The starting design was a 116-residue nanobody directed at bacterial oligoribonuclease, an enzyme that degrades very short RNAs. Residues are numbered sequentially along each chain, not by an antibody scheme.

Target: MKKEKPTPAYVWFDTEYTTLELENARLLQVAAMITDRDLERLHPPEEDFNRCVRLPRNAGLSSWVKRNLAGLIERCRGPEAVPADEIDGLLCDYIDRWLGLPKDEIELRPVLAGNSIHADWFLARRFCPAFLTRMHYRLLDVSALKIQWKDRGEGEELNKSDPQQVARYFPEADVDRAAEHDALYDIKASAAELAYYRERFGI

Starting nanobody: QVQLQESGGGLVQAGGSLRLSCAASGNLYYFQKLGWYRQAPGKEREFVAGITWSGTKYADSVKGRFTISRDNAKNTVYLQMNSLKPEDTAVYYCAAYWVADGLTYWGQGTQVTVSS

In silico complex, binder last:
Amino acid sequence: MKKEKPTPAYVWFDTEYTTLELENARLLQVAAMITDRDLERLHPPEEDFNRCVRLPRNAGLSSWVKRNLAGLIERCRGPEAVPADEIDGLLCDYIDRWLGLPKDEIELRPVLAGNSIHADWFLARRFCPAFLTRMHYRLLDVSALKIQWKDRGEGEELNKSDPQQVARYFPEADVDRAAEHDALYDIKASAAELAYYRERFGI
Amino acid sequence: QVQLQESGGGLVQAGGSLRLSCAASGNLYYFQKLGWYRQAPGKEREFVAGITWSGTKYADSVKGRFTISRDNAKNTVYLQMNSLKPEDTAVYYCAAYWVADGLTYWGQGTQVTVSS
Repeated sequence: MKKEKPTPAYVWFDTEYTTLELENARLLQVAAMITDRDLERLHPPEEDFNRCVRLPRNAGLSSWVKRNLAGLIERCRGPEAVPADEIDGLLCDYIDRWLGLPKDEIELRPVLAGNSIHADWFLARRFCPAFLTRMHYRLLDVSALKIQWKDRGEGEELNKSDPQQVARYFPEADVDRAAEHDALYDIKASAAELAYYRERFGI
Repeated sequence: QVQLQESGGGLVQAGGSLRLSCAASGNLYYFQKLGWYRQAPGKEREFVAGITWSGTKYADSVKGRFTISRDNAKNTVYLQMNSLKPEDTAVYYCAAYWVADGLTYWGQGTQVTVSS
């Protein structure tokens, strides 16, 4: 009997971190959600991956990080923060729980997705190597479509800072948590942006 | 291996109601698509209703009359069928799709007969 191939999946992934100099960056937050190619959610919303990462009190932080990420920094120093060396295992557990054990066939692996996802991929390579072995080698970078849309000059960009516009293209129950530099909101906004470009490009 | 078992079928007069239940041996919480299909004699199996974590879908012929729901605590999916018509007469099958193994699991079916 032929085995039915698993439905391809996207792992929407975003991180917050301490510096744009990625080789020296520390993780502050890791967020993920899993959808199929049609952007249908493959697990309940309450199972979204969202962890703040433990930050030592003596860690050097820029003035910009202290000002703009103050609430996240507080969480990273509080009781809910996860040690940095445990994040990879937690991501693996999350993927395995919802998508099953890692696939040998490359075309069955989920694709890592987001905006400017190469930065998040670089950090995942440093901190989450086992998680990355579960992913396809290709990246779904919504920012590439953003560039193409802007270069055509034919219309407005989706305003990802407006939760109502985001919800129009990715209806989620919790758009009330639209916060600047919130990785969990950002992955939902990225999925909405992909849906927006699919409509505009007819894809 | 997951086994699905339907119940709640039977004979009902037109305009009546039935509630179908589907119990599973595995935890339905981890399944991505749950649904009901039906097959009338001499016809192909057709989609009736489906539920995912993103919402519900219905065949046009049952919209407004049937409601799919799930109860995670009871590990059960339901099909509430109201305003039943003779055309709804069929064997109703529960289906569950588990993305981890890429398989759709089917129940044995339960007969629903709607008399005029």

All structures and binding effects described here were computed, and none was measured. In the starting model, the binder's CDR1 lay against the target's helical residues Glu47, Arg97 and Trp98 and reached its loop residues Leu42 and Pro44. CDR2 met the target loop running from Glu40 to Pro44, while CDR3 touched the target's Leu99 and Lys103. This design was the first baseline.

Tyr30Trp enlarged a CDR1 ring that packed against the target's Arg97 and Trp98. The prediction for this variant was unfavorable. Tryptophan kept the same partners, and the binder's Thr52 and Ser54 gained hydrogen bonds to the target's Glu40 and Glu172, respectively. These contacts did not explain the decline.

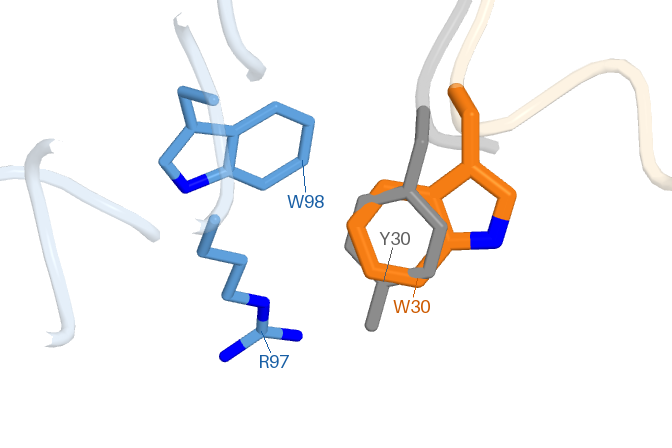
Tyr30Trp beside the target's Arg97 and Trp98, with the old side chain in gray, the new one in orange and target residues in blue. Throughout, dashed lines are the polar contacts of just the one model drawn; the discussion ignores those that don't recur across predictions.

Ser54Leu replaced a CDR2 serine that hydrogen-bonded to the target's Glu40 and to the backbone of its Arg41. It left the modelled hold on the target much looser than the baseline's. No reliable binding pose emerged. Leucine has no hydroxyl to offer, and a hydrophobic side chain was probably a poor neighbor for this acidic spot.

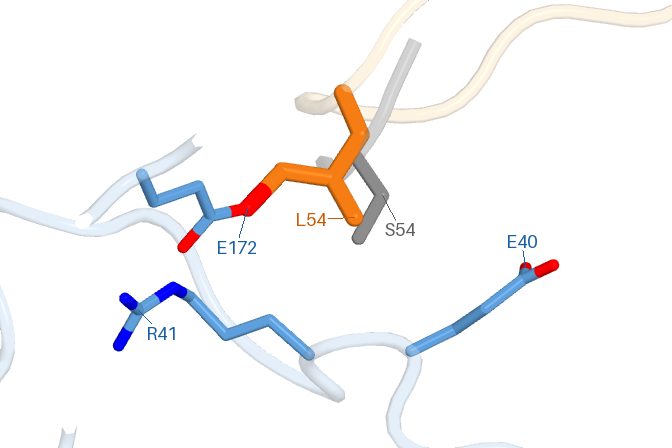
Ser54Leu with the target's Glu40, Arg41 and Glu172.

Tyr29Arg/Leu103Glu changed CDR1 and CDR3 together. Tyr29 had rested on the target's Pro44, Glu47 and Trp98 and hydrogen-bonded to Glu47, while the binder's Leu103 had no consistent contact. The variant was predicted to bind far less strongly. The model could not place it with confidence. Losing the well-connected tyrosine was a plausible cause, but the replacements could not be separated.

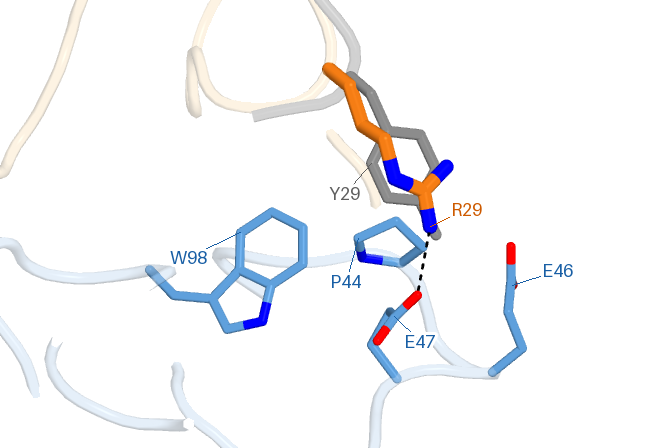
Tyr29Arg with the target's Pro44, Glu46, Glu47 and Trp98.

Tyr29His put a smaller ring in place of the same tyrosine, the partner of the target's Glu47. Predicted binding dropped sharply. Histidine still lay against the target's Pro44 and Trp98 but lost both the packing and the hydrogen bond with Glu47. A new salt bridge from the binder's Lys57 to the target's Glu40 did not make up the difference. The shorter side chain probably could not span the site as tyrosine did.

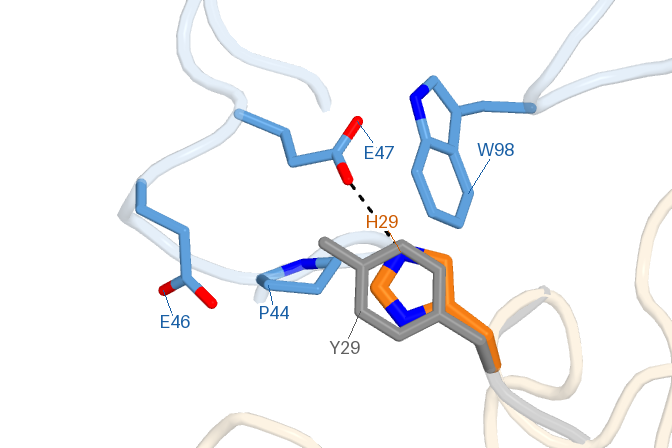
Tyr29His with the target's Pro44, Glu46, Glu47 and Trp98.

Tyr30Trp/Trp53Tyr swapped ring types at positions where Tyr30 touched the target's Arg97 and Trp98, and Trp53 of CDR2 covered its Arg41, His43 and Pro44. The pair made the binder a worse partner in the prediction. Trp30 kept the old contacts, while the smaller Tyr53 no longer reached Arg41. Gains elsewhere included a salt bridge from the binder's Lys33 to the target's Asp36. Since Tyr30Trp alone had also fared worse, the effect of Trp53Tyr remained unclear.

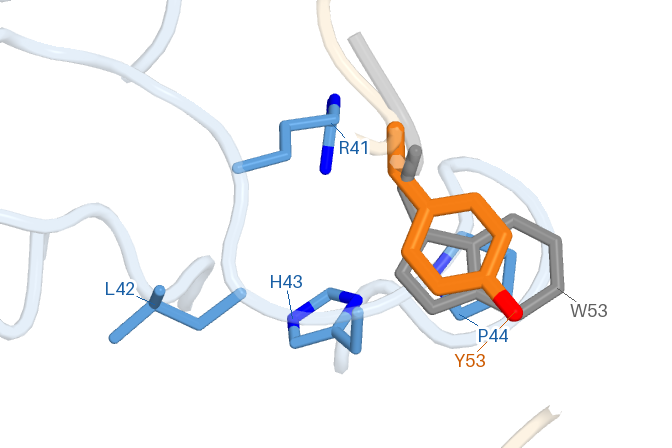
Trp53Tyr with the target's Arg41, Leu42, His43 and Pro44.

Tyr29Trp/Tyr97Asp replaced the tyrosine bonded to the target's Glu47 and a CDR3 tyrosine that only grazed its Pro6. The computed result was strongly unfavorable. There was no dependable pose to inspect. Tryptophan lacks the hydroxyl that Glu47 had accepted, and aspartate may have unsettled CDR3, so either could have been responsible.

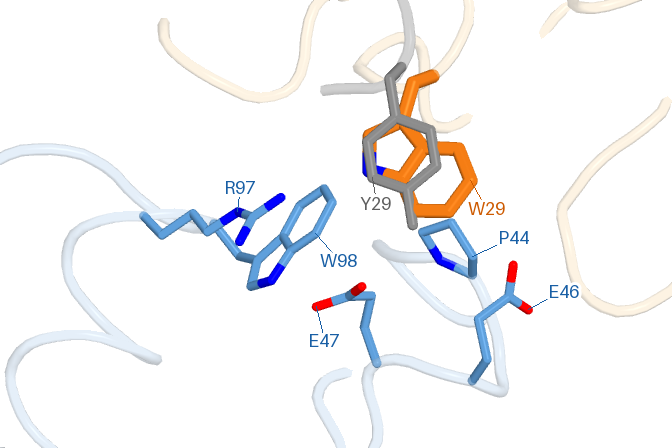
Tyr29Trp with the target's Pro44, Glu46, Glu47, Arg97 and Trp98.

Ser54Lys/Ala100Gly replaced the serine bonded to the target's Glu40 and Arg41, along with a CDR3 alanine whose backbone hydrogen-bonded to the target's Lys103. The modelled hold became tighter, and this variant became the baseline. Lys54 formed salt bridges with the target's Glu40 and Glu172, and the binder's Gly100 kept the backbone bond. Trp53 gained packing on the target's Pro45 and Glu172, and the binder's Trp98 gained a hydrogen bond to the backbone of the target's Trp98, though Tyr29 left Pro44. A positive charge plausibly suited the acidic spot better than leucine had, but glycine's flexibility may also have contributed.

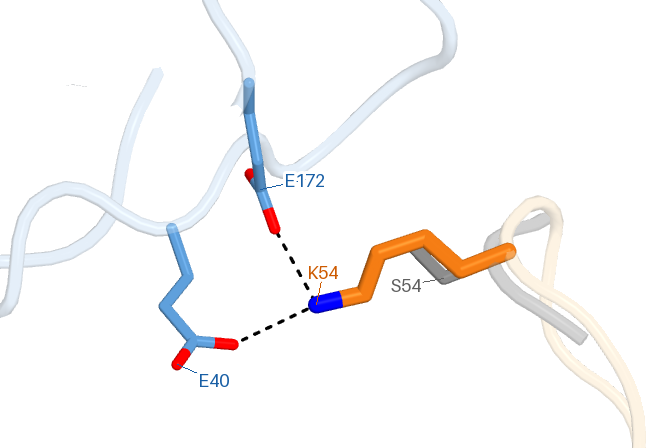
Ser54Lys with the target's Glu40 and Glu172, the old binder overlaid on the new pose.

Lys54Tyr/Gly100Leu replaced the lysine paired with the target's Glu40 and Glu172 and the glycine bonded to its Lys103. The variant was expected to bind much less strongly than the new baseline. It gave no credible pose. Tyrosine removed the complementary charge, and leucine added bulk where the backbone approached the target closely; either might have been costly.

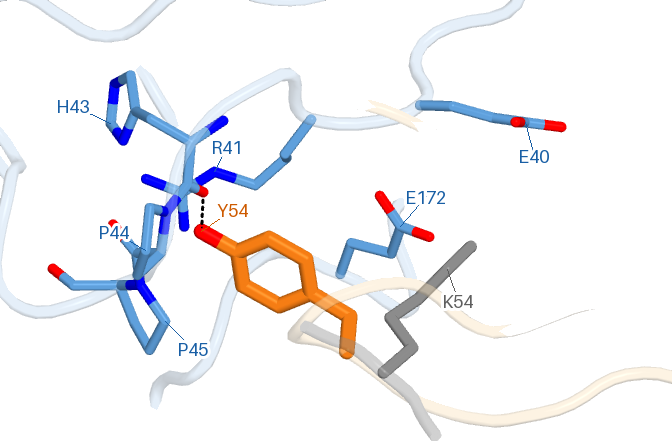
Lys54Tyr with the target's Glu40, Arg41, His43, Pro44, Pro45 and Glu172.

Gln32Met/Gly100Asn altered the same glycine and a CDR1 glutamine that lay against the target's Leu42 and hydrogen-bonded to its backbone. Computed binding fell steeply. Again the pose was unresolved. Methionine cannot stand in for an amide's hydrogen bonding, and asparagine may have crowded the CDR3 loop, but neither was tested alone.

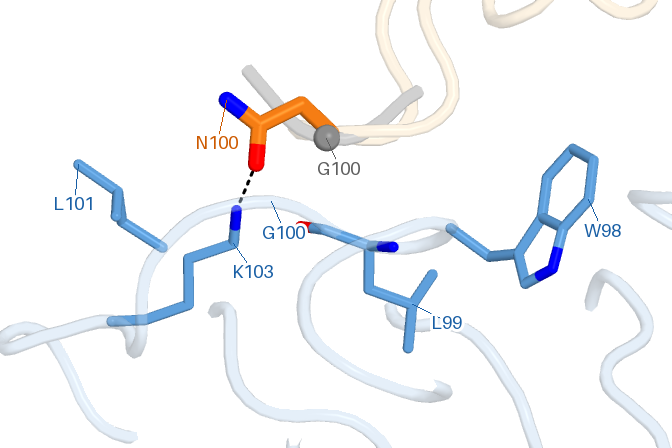
Gly100Asn with the target's Trp98, Leu99, Gly100, Leu101 and Lys103.

Tyr30Arg put a positive charge in place of the ring lying on the target's Arg97 and Trp98. By prediction, it made the nanobody bind far worse. The arginine kept contact with Trp98 but not with Arg97. Repulsion between like charges and the loss of a flat aromatic face were both plausible reasons.

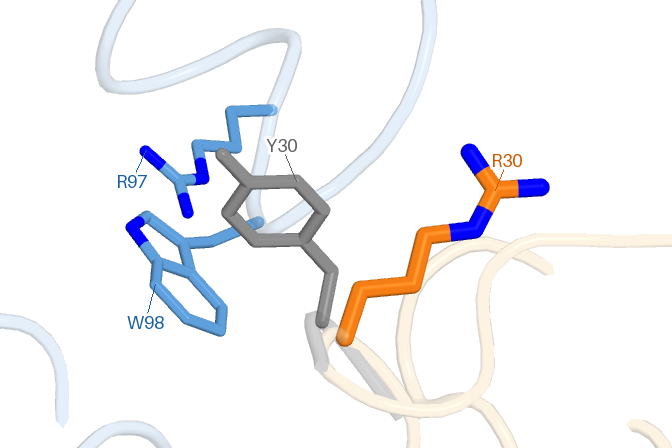
Tyr30Arg with the target's Arg97 and Trp98.

Trp98Phe shrank a CDR3 side chain that touched the target's Gly100 and hydrogen-bonded to the backbone of the target's Trp98. The prediction was favorable, and the replacement was carried into the baseline. Phenylalanine gave up the hydrogen bond but packed across the target's Trp98, Leu99 and Gly100. The compact ring apparently fitted this largely nonpolar helix end well enough to outweigh the lost bond.

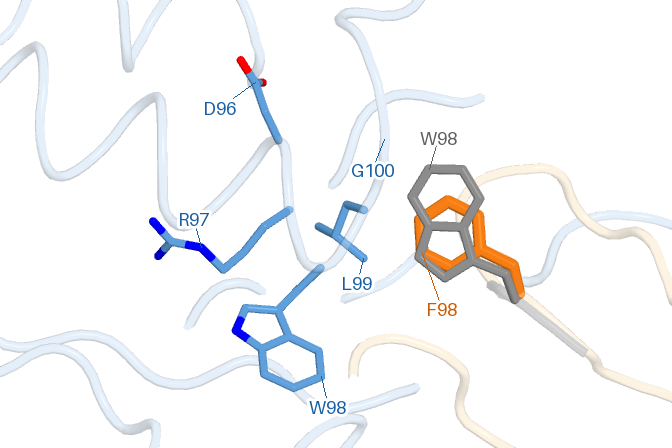
The binder's Trp98Phe with the target's Asp96, Arg97, Trp98, Leu99 and Gly100.

Tyr30Met/Tyr105Arg removed the ring on the target's Arg97 and Trp98 and a CDR3 ring resting on its Met1. This loosened the predicted hold relative to the baseline. Met30 retained only Trp98, and Arg105 found no lasting partner. Lost packing at either position could have accounted for the decline.

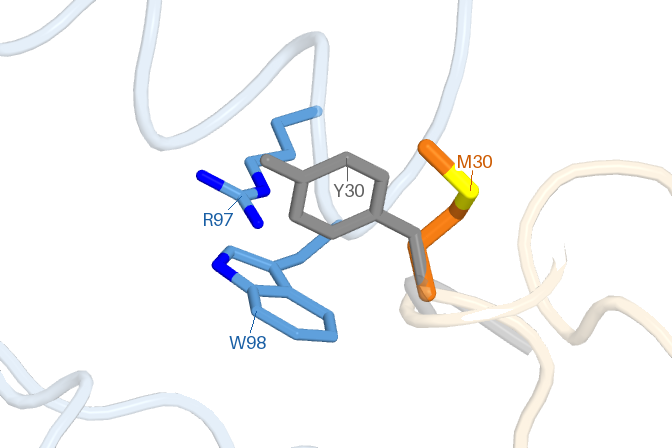
Tyr30Met with the target's Arg97 and Trp98.

Phe98Leu/Leu103Ser trimmed CDR3, where Phe98 covered the target's Trp98, Leu99 and Gly100, and Leu103 now leaned on its Lys3. The variant was predicted to bind far more weakly. Neither new side chain held a contact, and the binder shifted. Gln32 traded the backbone of the target's Leu42 for that of its Trp98. The binder's Gly100 lost its bond to the target's Lys103, which paired with the binder's Asp101 instead. The larger nonpolar side chains had probably helped seat CDR3, though their separate contributions were unknown.

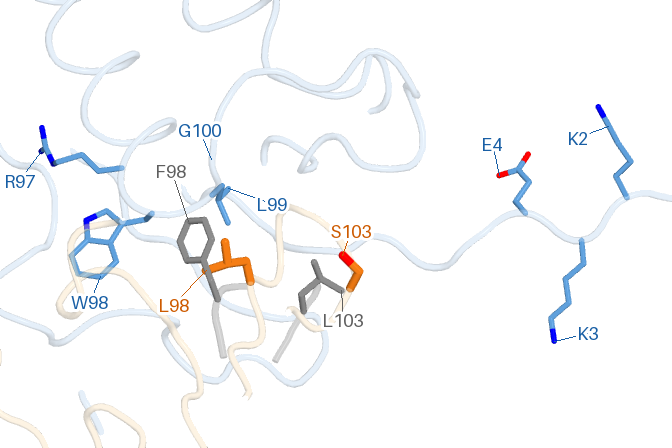
Phe98Leu/Leu103Ser with the target's Lys2, Lys3, Glu4, Arg97, Trp98, Leu99 and Gly100.

Tyr29Arg/Gly102Lys replaced the tyrosine on the target's Glu47 and Trp98 and a CDR3 glycine that shared a backbone hydrogen bond with the target's Glu4. Modelled binding dropped far below the baseline. Arg29 formed a salt bridge with Glu47 but lost the packing, while Lys102 lost the Glu4 bond and merely brushed the target's Pro6, Thr7 and Leu108. The new charge pair was evidently not enough to offset the combined losses.

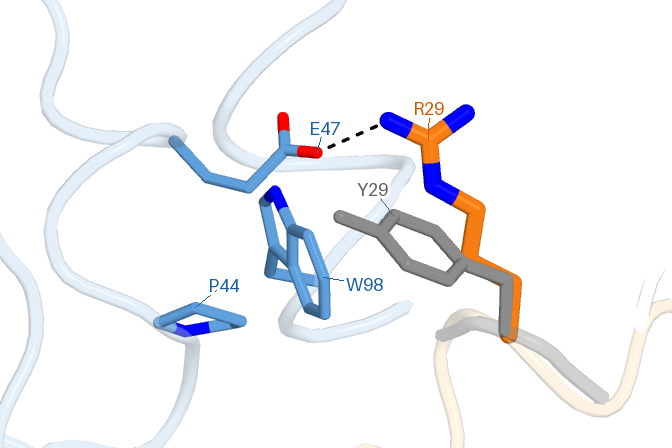
Tyr29Arg with the target's Pro44, Glu47 and Trp98.

Tyr30Met, on its own, put a flexible chain in place of the ring against the target's Arg97 and Trp98. It made predicted binding far worse. Methionine only skimmed the target's Asp96, Arg97, Trp98 and Gly100, and the pose moved. Tyr29 picked up Arg97, but the binder lost the Gln32 and Gly100 hydrogen bonds and the packing of Phe98 on the target's Trp98. This suggested that Tyr30 helped position the wider interface. The contacts did not show why the decline had been milder alongside Tyr105Arg.

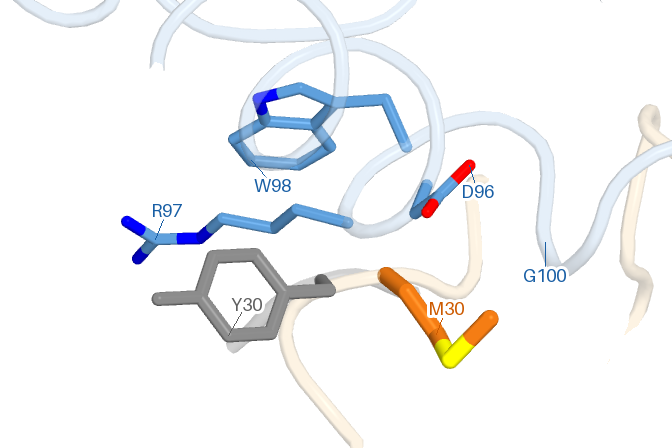
Tyr30Met with the target's Asp96, Arg97, Trp98 and Gly100.

The best design overall carried Ser54Lys/Trp98Phe/Ala100Gly. It was predicted to bind far better than the starting nanobody, with a confidently modelled interface in which Lys54 kept its salt bridge to the target's Glu172 but no longer showed one to Glu40.

Final nanobody: QVQLQESGGGLVQAGGSLRLSCAASGNLYYFQKLGWYRQAPGKEREFVAGITWKGTKYADSVKGRFTISRDNAKNTVYLQMNSLKPEDTAVYYCAAYFVGDGLTYWGQGTQVTVSS

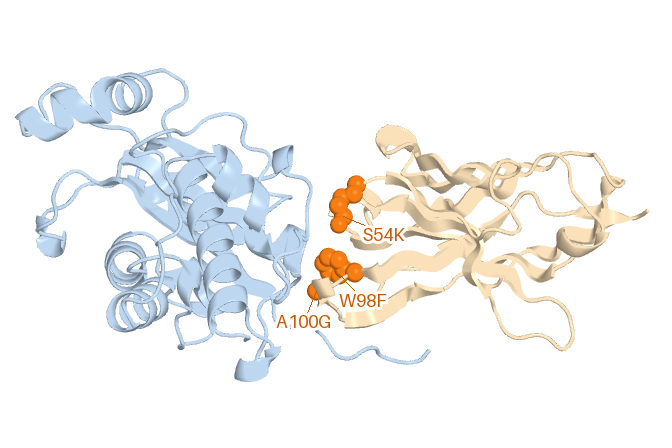
The whole final complex, with the target in pale blue, the binder in pale orange and side chains that differ from the start as orange spheres.

The predictions favored aromatic packing around the target's Trp98, supplied by the binder's Tyr29, Tyr30 and Phe98. The particular ring mattered: tyrosine at 29 also bonded to the target's Glu47, tyrosine at 30 outperformed tryptophan, arginine and methionine, and phenylalanine at 98 outperformed tryptophan. Along the target's Arg41 to Pro45 stretch, the best design kept a broad ring at binder position 53 and a hydrogen-bonding amide at 32, with Val99 against the target's Leu42.

On evidence from paired replacements, the predictions also favored lysine at binder position 54, facing the target's Glu172, and glycines at 100 and 102, whose backbones bonded to its Lys103 and Glu4. The binder's Leu103 and Tyr105 were best left packed against the target's N-terminus. The changes to avoid were a hydrophobic side chain by the acidic spot, added bulk at those glycines, and giving up an interface ring for a charged or flexible chain, even where a new salt bridge appeared.